# A minibinder against a Bacteroidota 3-hydroxyacyl-ACP dehydratase

The binder covered a largely hydrophobic patch on one helix of the target, a Bacteroidota 3-hydroxyacyl-ACP dehydratase, along with the neighbouring loops and strand. All structures and binding outcomes here were predicted by computation, and none was measured.

Target sequence: MILQKSSFFTIKHIKQEEKGIAALLEINPGHTIFEGHFPGQPVVPGVCMLQMIKEVAEKALSRSLFLQEAAQIKYLQVLVPVAGAAVDLNIEWKTGLSFNASLKEGEQTIMKMSGIFQ

Starting binder, 92 residues: DEELEALIELLVAVYANSNIDPDQALDFLGGGGQEPTVEMLEKWLKAMKKVKKKYEKKLKKSGSKRAKRAVKKLKAMIKVAEKRLKAARKAQ

At the start, the binder's first helix laid L7, L10 and V14 across target V47, L50, Q51, L67 and A70. Its second helix and the following loop made backbone hydrogen bonds to target H37, G46 and V47. Each trial was built on, and compared with, the best design so far, called the reference.

## The helical face and its flanking loops

Trial 1 made L7Y in the binder's first helix, where leucine rested on target V47 and Q51. The variant ranked far worse. No reliable pose emerged, perhaps because tyrosine was too bulky for the space.

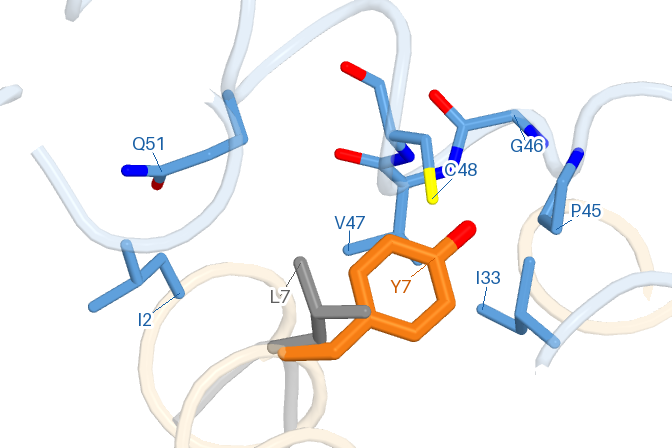
L7Y overlaid on the earlier pose near target P45, V47 and Q51, with the old side chain gray, the new one orange and target residues blue. Here and below, any dashes link polar atoms that lie close in one sampled model; some don't hold up in repeat predictions, and the text doesn't count them.

Trial 2 introduced Q34R in the binder loop after the second helix, where glutamine touched target F38 and hydrogen-bonded to Q41. The substitution was predicted to be harmless but offered no gain, so it was dropped. Arginine kept both interactions, plausibly because it also has a flexible stem and a polar tip.

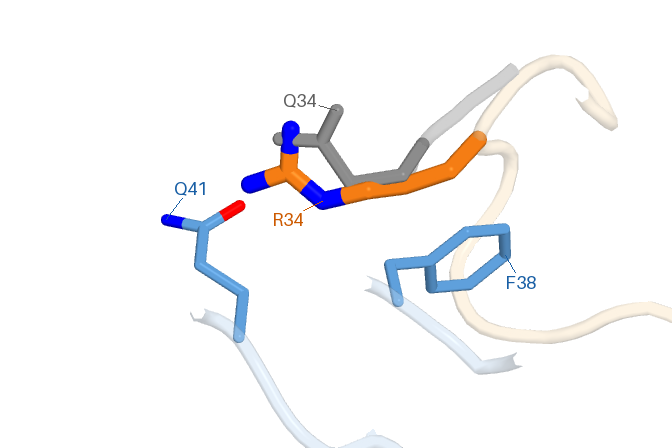
Q34R beside target F38 and Q41.

Trial 3 tested F28T in the second helix. Phenylalanine lay against target L50, I73 and Y75, while its backbone hydrogen-bonded to those of G46 and V47. This design greatly outperformed the start in silico and became the reference. Threonine kept the backbone bonds and nestled directly against target G46 and V47. The pose shifted, moving binder L7 from target Q51 to P45, and binder L10 from target L50 to V47. The smaller side chain may have let the binder settle more snugly.

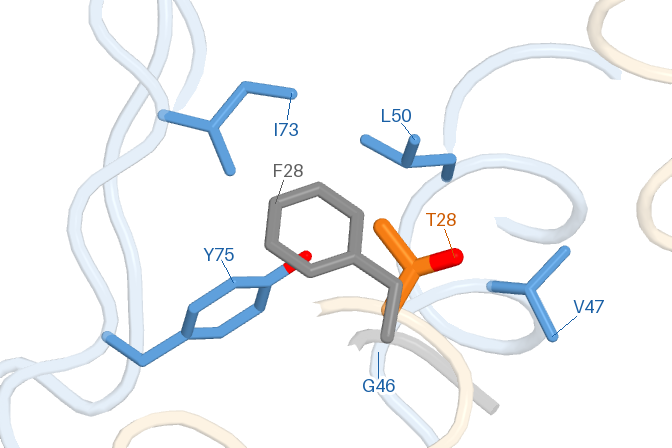
F28T among target G46, V47, L50, I73 and Y75.

In trial 4, L7G removed the side chain that now touched target P45 and V47. It was predicted to be very harmful, and the binder could not be placed with confidence. Glycine probably left a cavity and may also have loosened the helix.

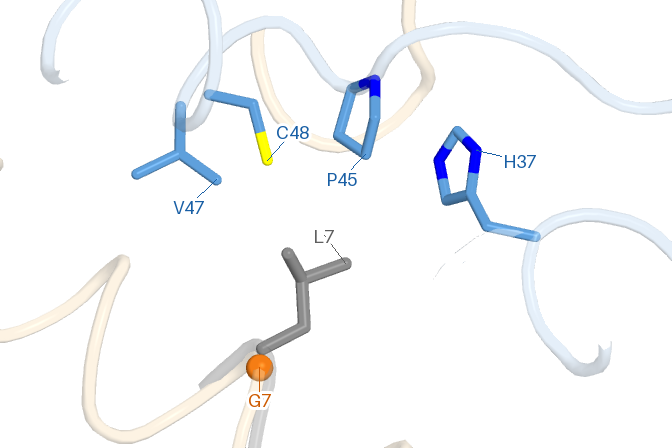
L7G overlaid on the earlier pose near target H37, P45, V47 and C48.

Trial 5 made N17I in the loop after the first helix, where asparagine leaned on target F66. It ranked far below the reference. Isoleucine reached target L67 as well as F66, but binder V14 lost target V47. A branched side chain may have strained a turn that suited asparagine.

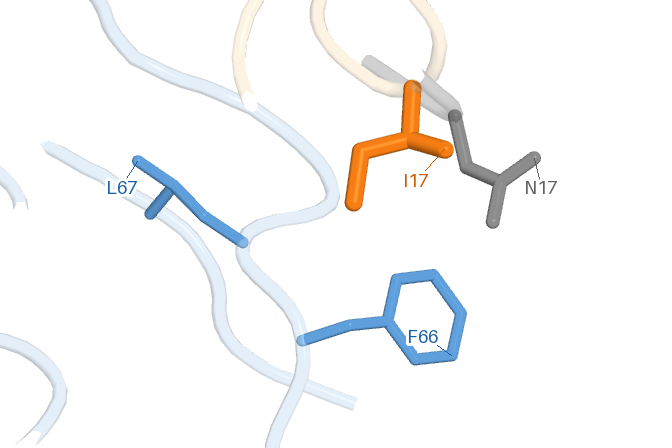
N17I next to target F66 and L67.

Trial 6 applied L7F to the leucine covering target P45 and V47. The variant underperformed badly in silico, although the ring kept those contacts and added target H37. Together with the tyrosine and glycine results, this suggested a site fitted to a medium-sized aliphatic group.

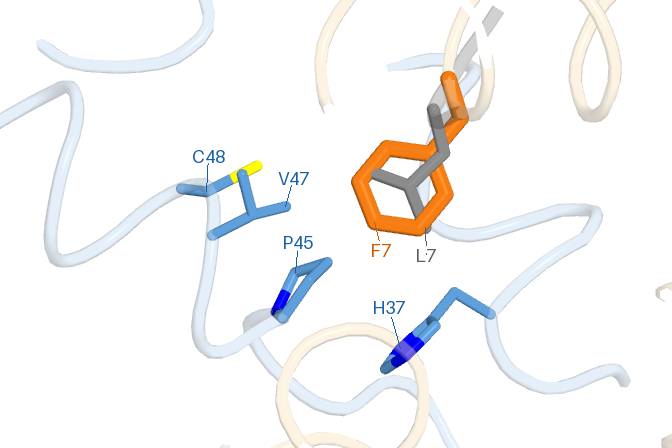
L7F against target H37, P45, V47 and C48.

Trial 7 tested T28P, at the threonine that touched and backbone-bonded to target G46 and V47. The ranking was much worse. Proline only grazed target H37, P45 and V47, the backbone bonds vanished, and the pose moved, costing binder L7, L10 and N17 some packing. Proline has no amide hydrogen and restricts the backbone, which likely disrupted the pairing.

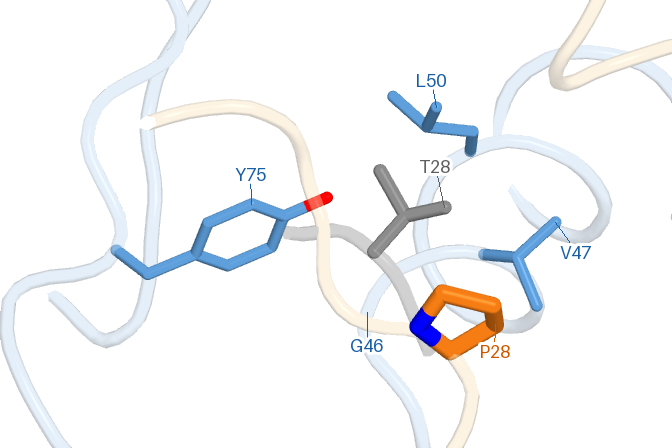
T28P near target G46, V47, L50 and Y75.

Trial 8 introduced L10M in the first helix, where leucine met target V47 and Q51. This was predicted to be strongly harmful. Methionine touched the same residues, while binder V14 lost target V47. The contacts hardly explained so large a drop, though leucine's branched shape may have fitted better.

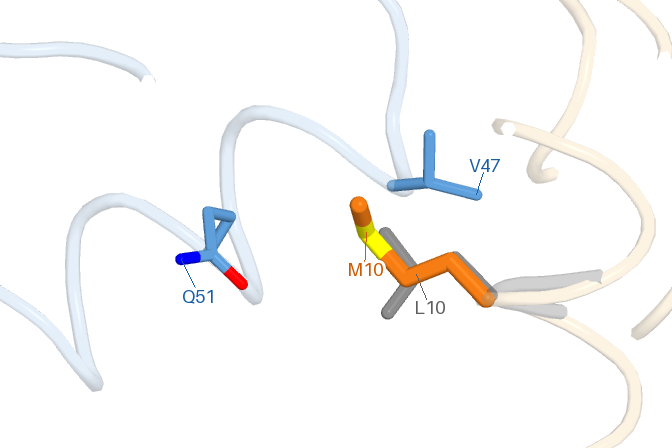
L10M by target V47 and Q51, with the old binder overlaid on the new pose.

Trial 9 combined L7A, L10V and G31K. The leucines covered target P45, V47 and Q51, and the loop glycine skimmed target H37, F38, V43, V44 and V78. The combination ranked far worse and gave no dependable pose. Shorter side chains may have hollowed the interface, or lysine may have crowded the loop, but their effects could not be separated.

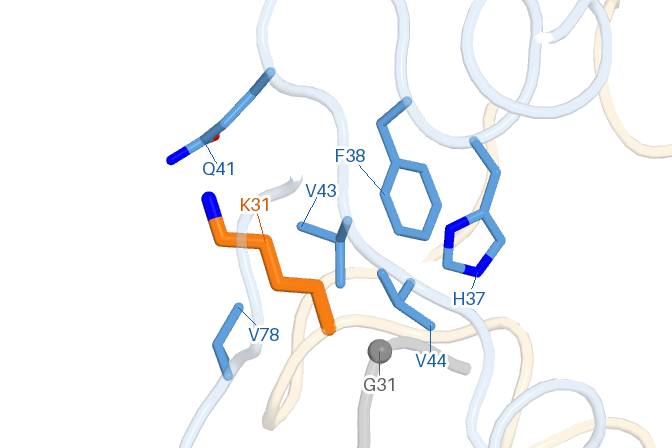
G31K near target H37, F38, V43, V44 and V78.

## The rim of the interface

Trial 10 made K43R in the third helix, where lysine had no lasting contact with the target. It ranked better and was carried forward as the reference. Arginine hydrogen-bonded to the backbone of target G36, and binder L10, S18 and I20 gained contacts with target I2, Q68 and E69, respectively. The guanidinium group probably reached a carbonyl that lysine could not hold.

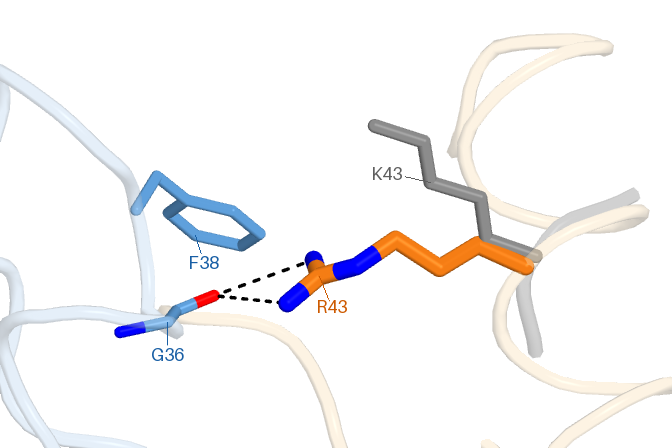
K43R beside target G36 and F38.

Trial 11 tested Q34M at a loop glutamine that by then made no steady target contact. The ranking was essentially unchanged, and the reference stayed. Methionine settled on target V78, but this peripheral contact apparently added little.

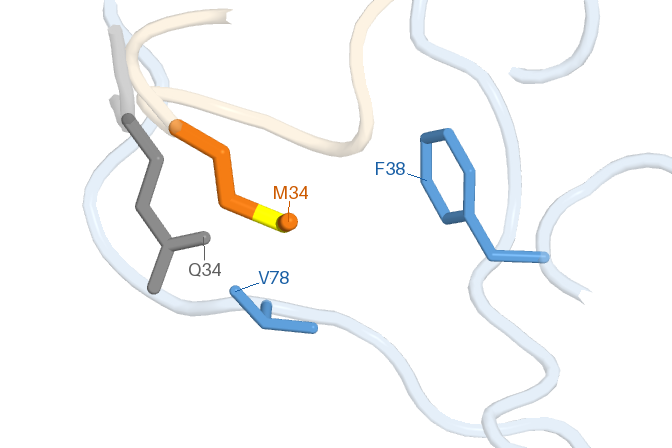
Q34M near target F38 and V78.

In trial 12, E35K reversed the charge of a binder loop residue that did not engage the target. Predicted to be harmless but no help, it was not kept. Lysine also stayed clear, presumably facing solvent. Binder Y15 and I20 lost target L50 and E69, respectively, at no evident cost.

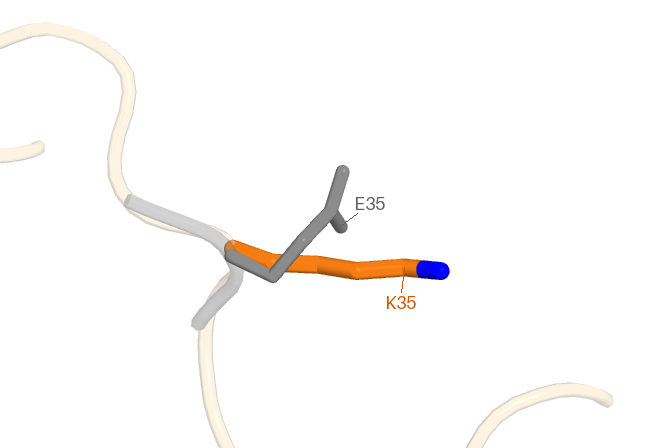
E35K on the binder, with no target residue close enough to draw.

Trial 13 brought together Y15V, Q34M and K90A. Binder Y15, in the first helix, touched target L50, whereas Q34 and the fourth helix's K90 had no stable partners on the target. The variant outperformed the reference in silico and replaced it. Neither V15 nor A90 held a target contact, and M34 only brushed target F38 and V78. Binder V14 moved from target V47 to L50, while binder I20 and Q24 lost target E69 and I73. Removing the ring may have made room for V14. Q34M alone had been neutral, but no single substitution could be credited.

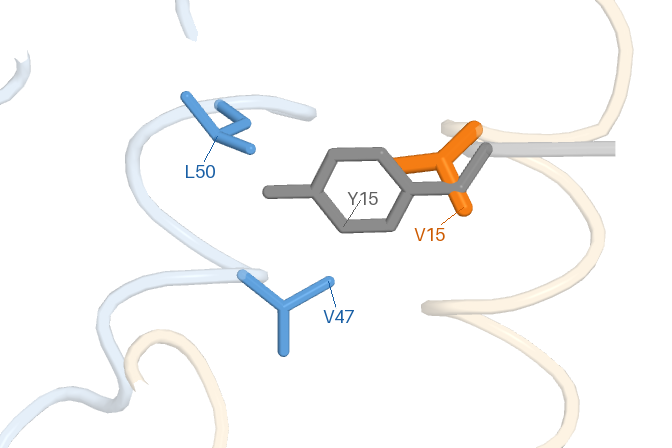
Y15V near target V47 and L50.

## Around the target's central helix and strand

Trial 14 combined L10V, L11E and M34G. Binder L10 contacted target I2, V47 and Q51, binder L11 rested on V47, and binder M34 lightly touched target F38 and V78. The set was predicted to be very harmful, with no trustworthy pose. A carboxylate beside hydrophobic V47 was a plausible cause, although the shorter valine or a looser loop could have contributed.

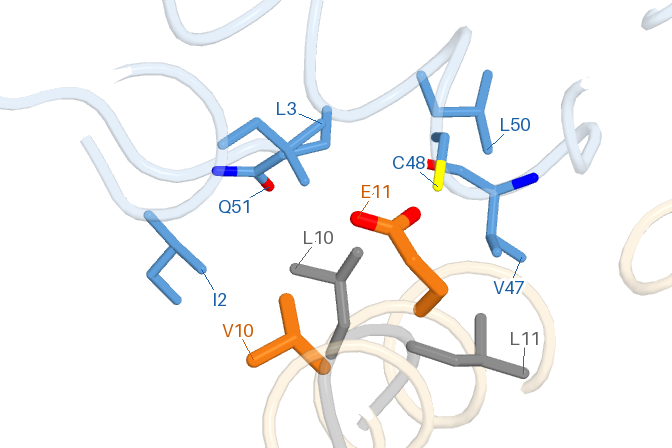
L10V and L11E among target I2, V47, L50 and Q51.

Trial 15 made T28D, where threonine sat against target G46 and V47 and paired with their backbone. It ranked much worse. Aspartate kept the backbone bonds, but its side chain turned to touch and hydrogen-bond to target Y75. Binder V14 lost target L50 and Q51, and binder S18 lost target Q68. The new bond probably could not offset the lost packing and a partly buried charge.

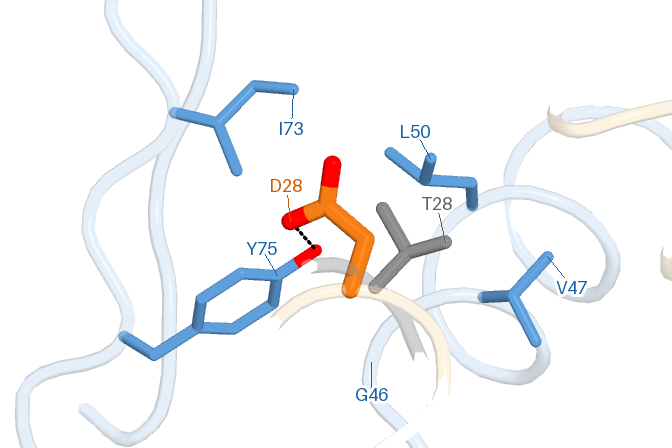
T28D near target G46, V47 and Y75.

Trial 16 introduced G32L at a loop glycine that just reached target Y75 and V78. In silico, it underperformed by a wide margin. Leucine spread over target Y75, L76, Q77 and V78, but binder G30 lost its backbone hydrogen bond to target H37. The loop may have needed glycine's flexibility to hold that bond.

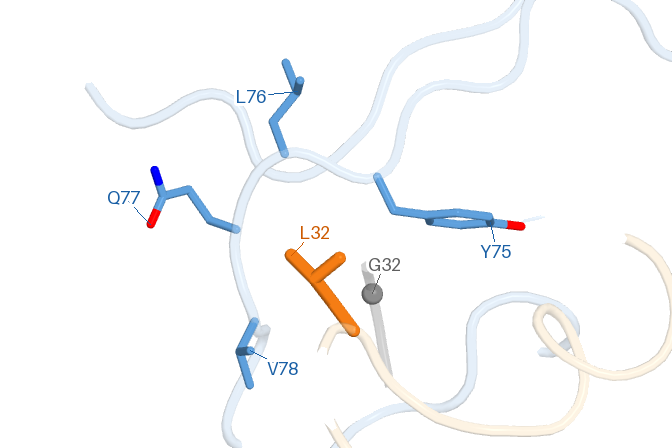
G32L alongside target Y75, L76, Q77 and V78.

Trial 17 tested L10Q, at the leucine lying against target I2, V47 and Q51. The design ranked far worse. Glutamine met target K54 instead, and the pose shifted, bringing binder V14 and S18 onto the target strand while binder L7 and L11 lost target P45 and V47, respectively. The polar amide likely suited leucine's close-fitting site poorly.

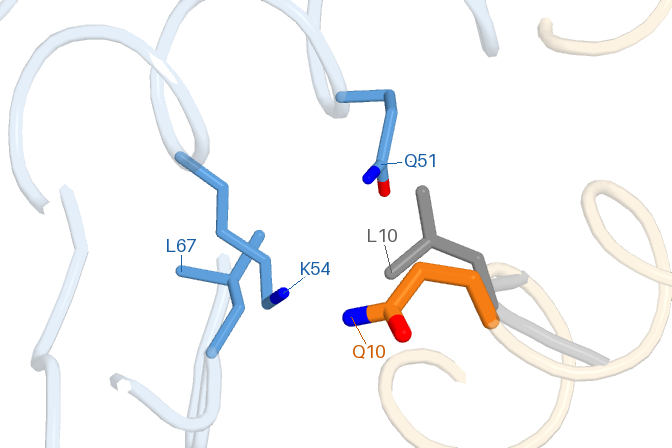
L10Q near target Q51, K54 and L67, with the old binder overlaid on the new pose.

Trial 18 made N19T in the loop after the first helix. Asparagine paired with the backbone of target Q68, and both touched and hydrogen-bonded to target E69. The variant ranked about level and was not adopted. Threonine kept only the backbone bond, suggesting that the E69 contacts were dispensable.

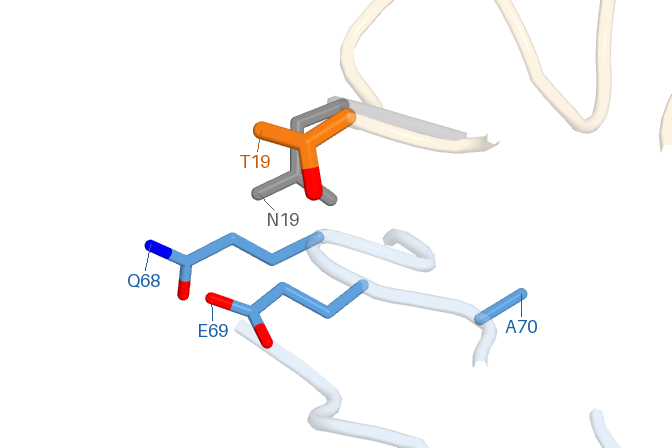
N19T beside target Q68, E69 and A70.

## The whole interface

The best design came from trial 13 and carried Y15V, F28T, Q34M, K43R and K90A. It ranked far better than the start, and its interface was predicted with confidence.

Final binder: DEELEALIELLVAVVANSNIDPDQALDTLGGGGMEPTVEMLERWLKAMKKVKKKYEKKLKKSGSKRAKRAVKKLKAMIKVAEKRLKAARAAQ

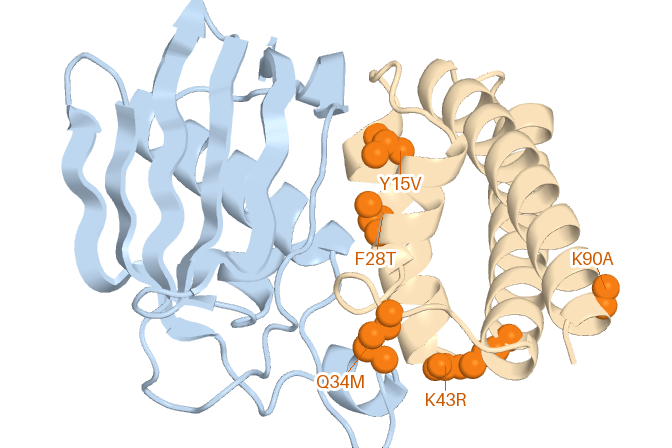
The final complex, with the target pale blue, the binder pale orange and side chains that differ from the start as orange spheres.

The predictions favor an aliphatic face, made of binder L7, L10, L11 and V14, over target P45, V47, L50 and Q51. Leucine is preferred at positions 7 and 10, where every variant with a replacement ranked far worse.

They also favor a compact, uncharged threonine at binder position 28, with the backbone of residues 28 to 30 hydrogen-bonding to target H37, G46 and V47. Nearby, they prefer glycine at 32 and an arginine at 43 that reaches the backbone of target G36. Along the target strand, asparagine is favored over isoleucine at binder position 17. Binder positions 19, 34 and 35 tolerated the single substitutions tried.

The modelled results argue against aromatics or glycine at binder position 7, methionine or glutamine at 10, phenylalanine, proline or aspartate at 28, and leucine at 32. They favor preserving the central packing and backbone hydrogen bonds over adding contacts at their expense.